The target was a MarR-family DNA-binding transcriptional regulator from Bacteroidota, possibly a single domain of it. Its site was mostly helical, with hydrophobic, polar and charged side chains and a short loop. The binder was a 63-residue minibinder that met it with two helices. All structures and outcomes here were computed, and none was confirmed by experiment.

Target sequence: MESFLDQSAGYLINMTALLLKREMTGALSRNKINVTPEQWAILNRLSENSGLSQKEVAKRTFKDNANITRILDKLEKKGMVKRQMDANDRRVWKIHITKEGKRVRDQIEPLAKEILQKATHGIDPKDVQTFNAAAKKMLQNLGQ

Starting binder: DDDKEEFRESIKEQIKEFEEFLRDIEKEIEKTPKNSKEYNILQKWANFVKEVLKELYEMLKEL

The predicted pose of the binder on its target:
């Protein structure tokens, strides 16, 4: 029989993730920034690693392929990403962040940092690092 | 206008996610002995999610 503590961790993780997304939505809306939180997540990953395939973007953002295609189409229409055929495999398209995508990502980064600082207020940085390690292990155990 | 519609879609998706979370909490409440610690915690979570949903619906109205 699973203990209540096991169930509480799942509810806490899910609730925290949803509340962080709500905070980001509010910040983007108040600052009149022309992306959604979902579009922000994609831009952020591409800023870290430009040239990812659509499957790699989906994996890193934990979204299915149909959802990723829709988001990438909108970002491409906004001139924030570009698709480029892989020089080594013509069947693979690579997704690159553009200068405009980088500019918008950089505009949002301080807002995202402020939200994270609010969410982690009063938590020892060592405990945050321990939490991050545990979360990475959980992702690995779940096939990420 | 396209930007407004994208924000509405994002908020509606968030509402759906919180509604699904609320349903999961309510199902767990049904399985939980009344007046237990777990029952009281789950009830507080359900009430909090309902307040979050109210705020999201208000945000949607303002767009």
């Amino acid at each position: 029989m699973e203990s209540f503590l096991d169930q509480s961790a799942g509810y806490l993780i899910n609730m925290t993730a949803l509340l962080l997304k709500r905070e980001m939505t509010g910040a983007l809306s108040r600052n009149k920034i022309n992306v959604t939180p979902e579009q922000w997540a994609i831009l952020n990953r591409l800023s870290e690693n430009s040239g990812l395939s659509q499957k790699e973007v989906a994996k890193r953002t934990f979204k299915d392929n149909a959802n990723i295609t829709r988001i990438l189409d909108k970002l491409e229409k906004k001139g924030m990403v570009k698709r480029q055929m892989d020089a080594n495999d013509r069947r693979v398209w690579k997704i690159h962040i553009t200068k405009e995508g980088k500019r918008v990502r950089d505009q949002i980064e301080p807002l995202a940092k402020e939200i994270l600082q609010k969410a982690t207020h009063g938590i020892d940085p060592k405990d945050v690092q321990t939490f991050n390690a545990a979360a990475k292990k959980m992702l690995q155990n779940l096939g990420q | 206008d396209d930007d407004k519609e994208e924000f509405r879609e994002s908020i509606k998706e968030q509402i759906k996610e919180f509604e699904e979370f609320l349903r999961d909490i309510e199902k767990e409440i049904e399985k939980t002995p009344k007046n237990s610690k777990e029952y009281n915690i789950l009830q507080k979570w359900a009430n909090f999610v309902k307040e979050v949903l109210k705020e999201l619906y208000e945000m949607l109205k303002e767009l």

Each candidate was compared with the template, the best design up to that point.

When phenylalanine 7 to methionine was introduced into the binder's first helix, predicted binding improved. The ring had rested against target Thr25, Leu28 and Ser29, whereas methionine only grazed Thr25, Leu28 and Val35 through Pro37. Binder Asp3 gained a salt bridge to target Lys78, though some second-helix packing was lost. A flexible chain may have let this end settle better. This became the template.

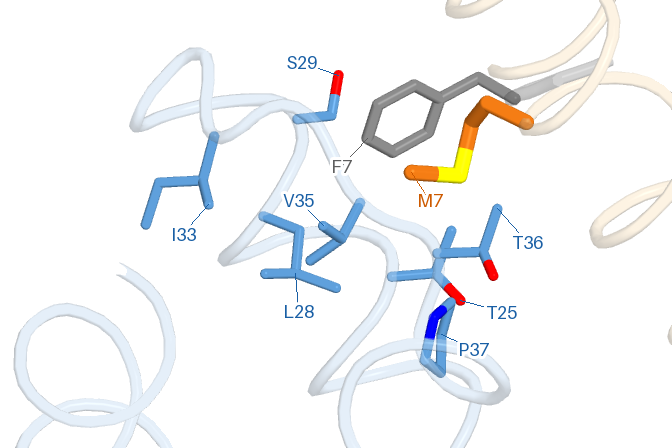
Phenylalanine 7 (gray) to methionine (orange), with target residues in blue, including Thr25, Leu28 and Ser29. Dashes in these pictures mark polar contacts in a single prediction; a bond that most other predictions lack is treated as absent in the text.

Glutamate 6 to tyrosine pushed predicted binding downward. Tyrosine lay against target Lys74 and Lys78 but lost glutamate's hydrogen bond to Gln39 and salt bridge to Lys78. Packing apparently could not replace an acid between these lysines.

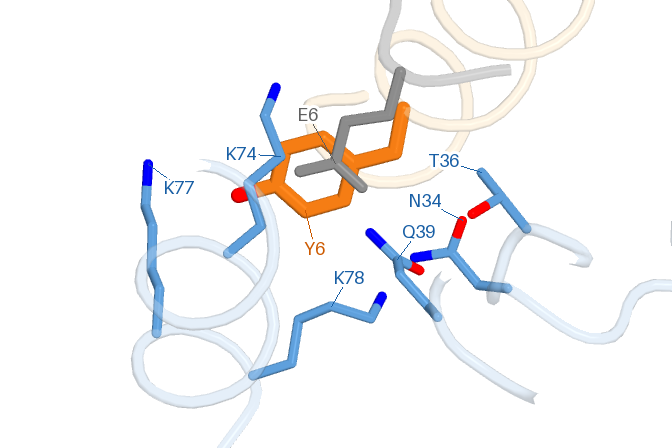
Glutamate 6 to tyrosine, with target Gln39, Lys74 and Lys78.

The computed outcome of aspartate 24 to methionine was an essentially unchanged complex. Both first-helix side chains leaned on target Tyr11, and the more hydrophobic one found no new partner.

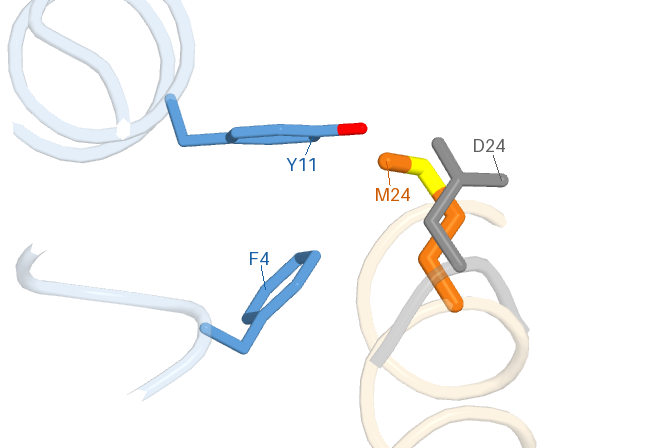
Aspartate 24 to methionine, with target Phe4 and Tyr11.

The glutamate 58 to lysine candidate roughly kept the template's predicted strength. Neither residue at this second-helix position touched the target consistently, which probably made the charge reversal harmless.

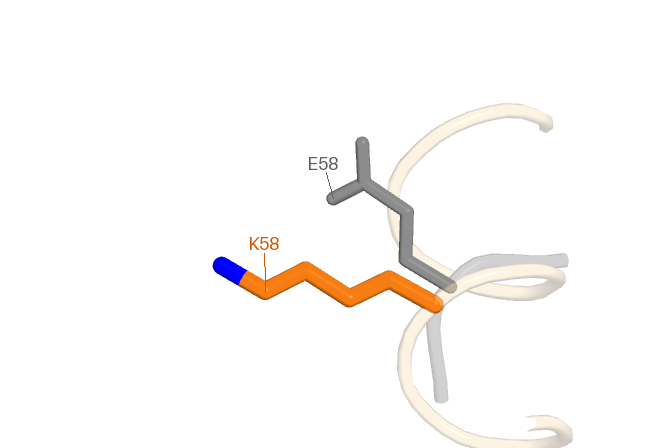
Glutamate 58 to lysine, with no target residue close enough to draw.

Glutamate 28 to valine was evaluated, and predicted binding stayed about the same. A glancing contact with target Phe4 gave way to equally faint ones with Gln7 and Tyr11. Binder Glu6 picked up a salt bridge to target Lys74, without evident benefit.

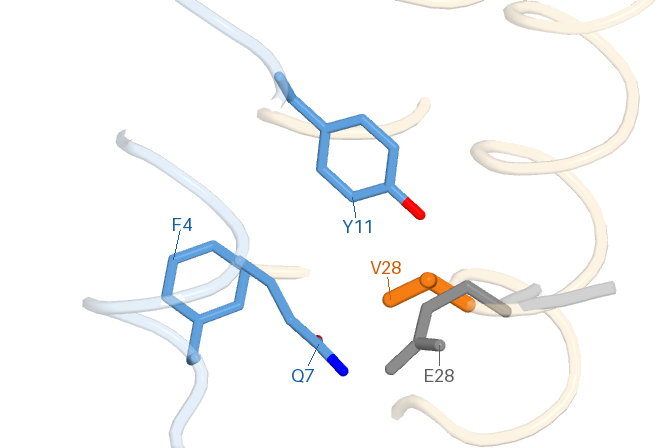
Glutamate 28 to valine, with target Phe4, Gln7 and Tyr11.

Once glutamate 9 to glutamine was introduced, the modelled interaction persisted much as before. The neutral amide gave up a salt bridge to target Lys74, suggesting that this pairing was dispensable.

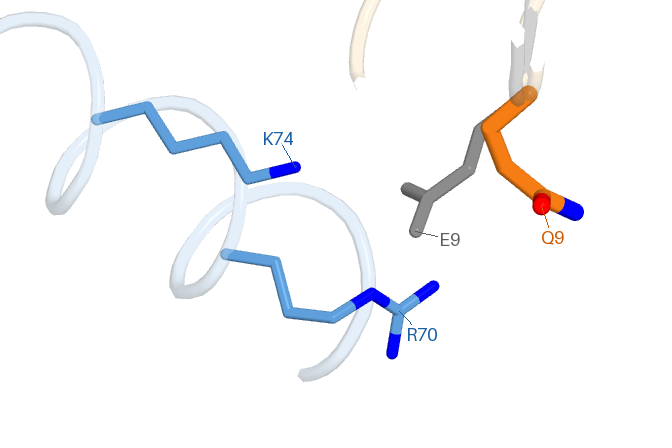
Glutamate 9 to glutamine, with target Arg70 and Lys74.

With methionine 7 to leucine, glutamate 17 to glutamine and phenylalanine 21 to valine introduced together, expected binding held about level. Leu7 settled against target Ser29, Gln17 kept the contact with Leu18, and Val21 retained Met15 but lost Tyr11. Elsewhere, binder Glu6 paired with target Lys74 and binder Met59 reached target Thr25, while binder Asp3 lost its salt bridge. Gains and losses may have cancelled.

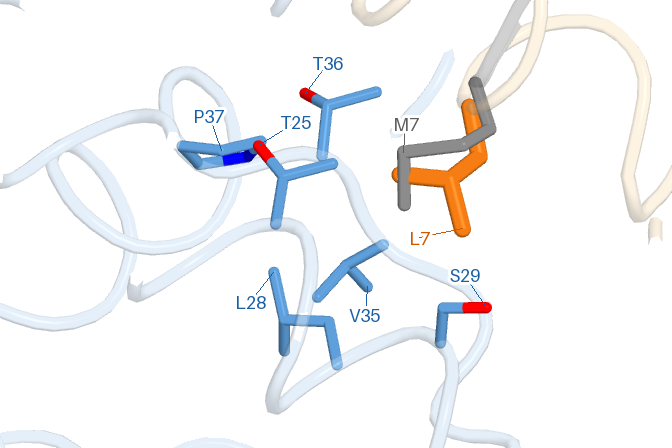
Methionine 7 to leucine, with target Thr25, Leu28 and Ser29.

Together, methionine 7 to leucine, glutamine 14 to lysine and leucine 56 to phenylalanine drove predicted binding sharply downward. No reliable binding arrangement emerged. In the template, Gln14 had hydrogen-bonded to target Thr25 and touched Lys21, while Leu56 lay against target Arg22. Charge repulsion from the new lysine or crowding by the ring was plausible, but no mutation could be singled out.

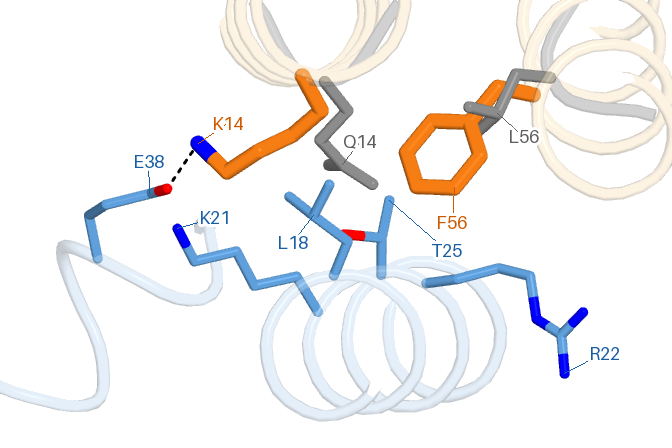
Glutamine 14 to lysine and leucine 56 to phenylalanine, with target Lys21, Arg22 and Thr25.

The outcome of serine 10 to proline was a predicted destabilization of the complex. Proline touched target Thr36 and Pro37 but could not make serine's hydrogen bond to target Glu38, and it may have distorted the first helix. Binder Asp3 also lost hold of target Asn34 and Lys78.

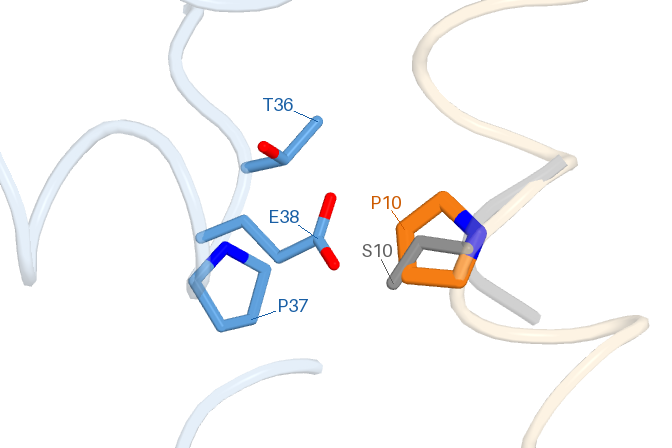
Serine 10 to proline, with target Thr36, Pro37 and Glu38.

The candidate combining glutamate 17 to aspartate, isoleucine 41 to threonine and phenylalanine 48 to isoleucine gained predicted strength over the template. Asp17 stayed on target Leu18, and Thr41 met target Phe4, where isoleucine had made no lasting contact. Ile48 traded packing on target Leu19 for a light touch on Met15, and binder Trp45 reached target Ser8. Smaller side chains perhaps seated the helices better, though their separate contributions were unknown. All three were carried forward.

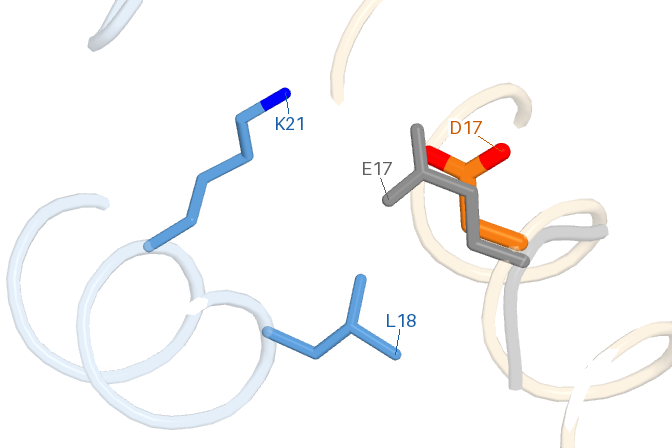
Glutamate 17 to aspartate, with target Leu18 and Lys21.

Glutamate 6 to glycine was evaluated, and this binder was predicted to bind more weakly. Glycine merely brushed target Thr36 and Lys74, giving up the hydrogen bond to Gln39 and the salt bridges to Lys74 and Lys78. As with tyrosine, losing the carboxylate was the likely cost.

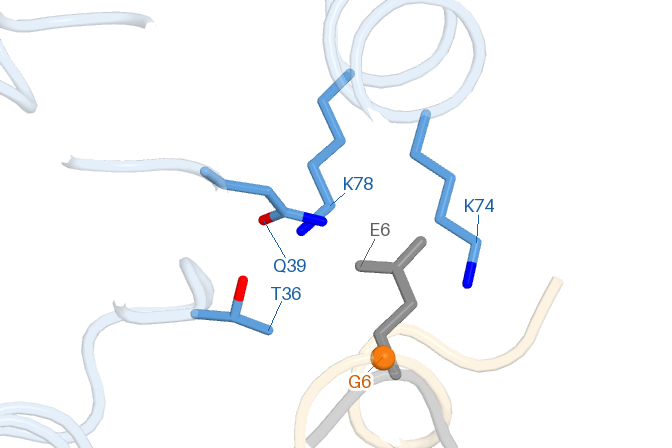
Glutamate 6 to glycine, with target Gln39, Lys74 and Lys78.

Once phenylalanine 21 to leucine was introduced, the predicted interaction remained about as strong. The ring had spanned target Tyr11, Asn14, Met15 and Leu18. Leucine kept only Met15, which binder Val49 no longer touched. The contacts did not explain why this cost so little.

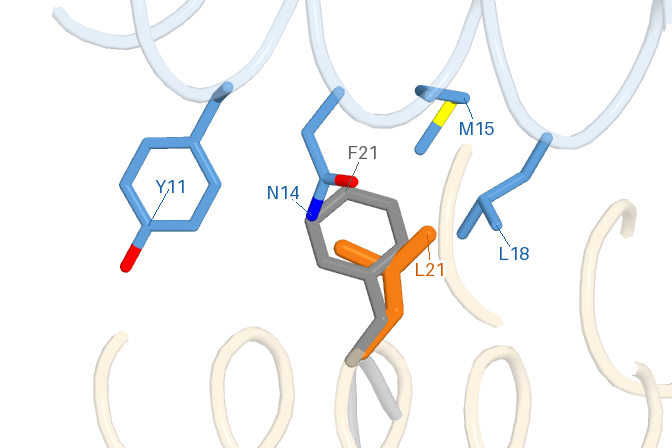
Phenylalanine 21 to leucine, with target Tyr11, Asn14, Met15 and Leu18.

When methionine 7 to tyrosine was introduced, predicted binding weakened greatly. Methionine's light contacts were replaced by packing on target Ser29 and a hydrogen bond to its backbone, while binder Ile11 came off target Thr25. As with the original phenylalanine, a rigid ring seemed to fit poorly here.

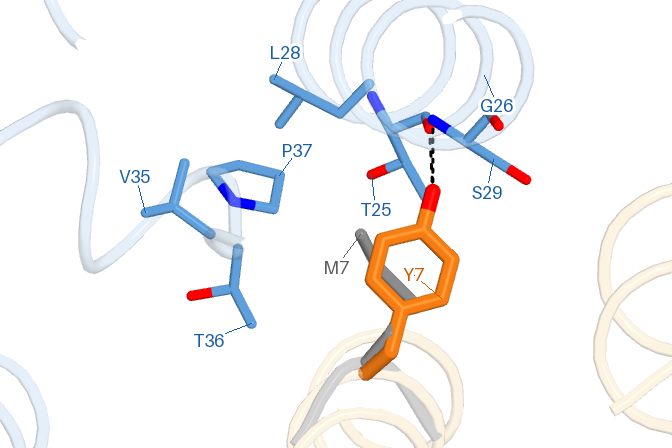
Methionine 7 to tyrosine, with target Thr25, Leu28 and Ser29.

Lysine 37 to glutamate barely moved predicted binding. This second-helix position had no persistent target contact with either charge.

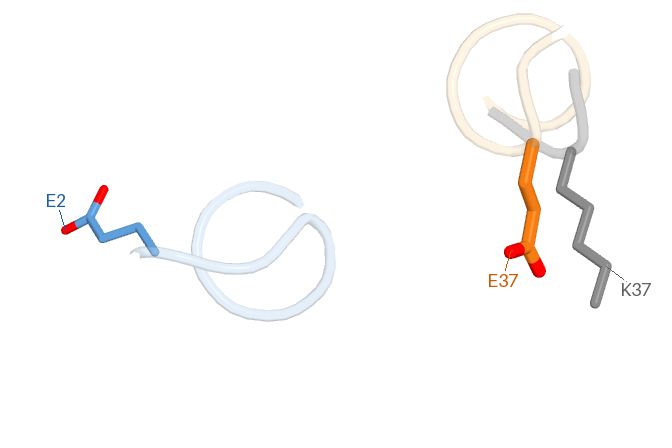
Lysine 37 to glutamate, with target Glu2.

The outcome of phenylalanine 21 to tyrosine was a large predicted destabilization. The new hydroxyl allowed a hydrogen bond to the backbone of target Tyr11, but the ring left Leu18, and binder Trp45 lost target Ser8 and Tyr11. Since smaller hydrophobic residues had been tolerated, the added length and polarity probably disturbed the packing.

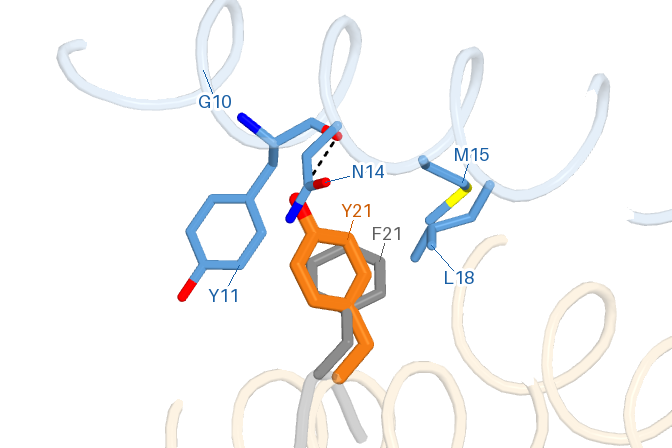
Phenylalanine 21 to tyrosine, with target Tyr11, Asn14, Met15 and Leu18.

The modelled interaction of the valine 52 to serine candidate gained strength over the template. On the second helix, valine had packed against target Leu19 and Arg22, whereas serine hydrogen-bonded to Arg22. Binder Glu55 added packing on that arginine, binder Met59 reached target Gly26, and binder Glu13 no longer sat near the like-charged target Glu38. A small hydroxyl side chain likely suited the arginine better. This became the template.

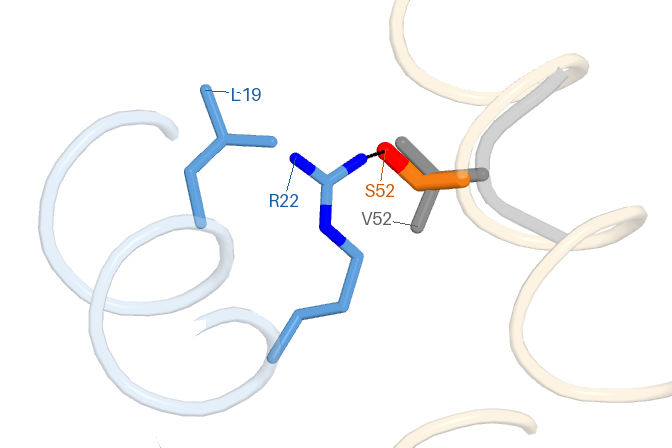
Valine 52 to serine, with target Leu19 and Arg22.

Glutamate 28 to aspartate was evaluated, and this binder was expected to bind about as strongly as the template. Faint contacts with target Phe4, Gln7 and Tyr11 became a hydrogen bond to Tyr11. As with valine, this peripheral position seemed to matter little.

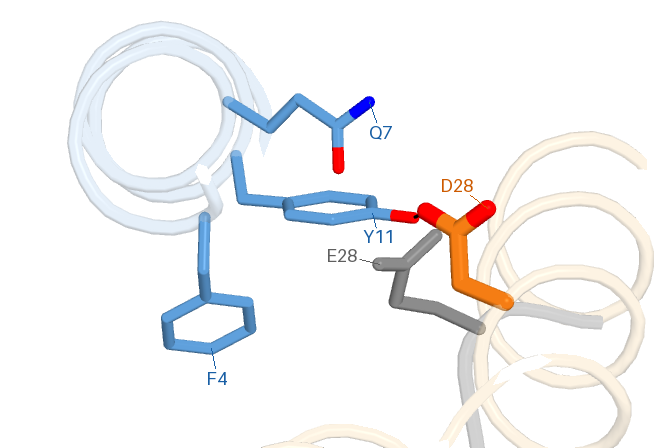
Glutamate 28 to aspartate, with target Phe4, Gln7 and Tyr11.

The best design carried Met7, Asp17, Thr41, Ile48 and Ser52. It was predicted to bind far better than the starting binder, with a confidently modelled interface.

Final binder: DDDKEEMRESIKEQIKDFEEFLRDIEKEIEKTPKNSKEYNTLQKWANIVKESLKELYEMLKEL

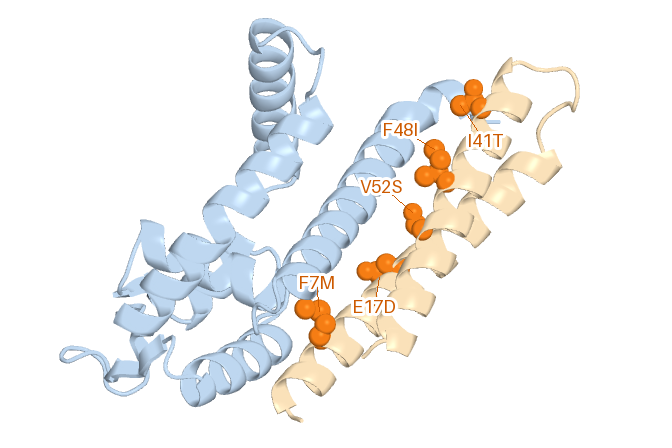
The final complex, with the target pale blue, the binder pale orange and the side chains changed from the start as orange spheres.

The predictions favored a hydrophobic center flanked by polar anchors. Binder Phe18, Phe21, Trp45, Ile48 and Val49 covered the target stretch from Tyr11 to Leu19, with Thr41 and Leu42 helping to cover Phe4, though of these only position 21 was varied alone. It accepted phenylalanine or leucine. Target Arg22 was best served by a small hydroxyl side chain at binder position 52, alongside Glu55 and Leu56. At the other end, the predictions favored glutamate at position 6 for target Gln39 and Lys78, serine at 10 for target Glu38, and flexible methionine at 7. Binder Asp3 and Gln14 added polar links to target Lys78 and Thr25, respectively. Positions 9, 24, 28, 37 and 58 tolerated the changes tried.

The changes to avoid were aromatic rings at 7, tyrosine at 21, proline at 10, loss of the acid at 6, and the combination of Leu7, Lys14 and Phe56. New hydrogen bonds did not help predicted binding when they came at the expense of neighboring packing.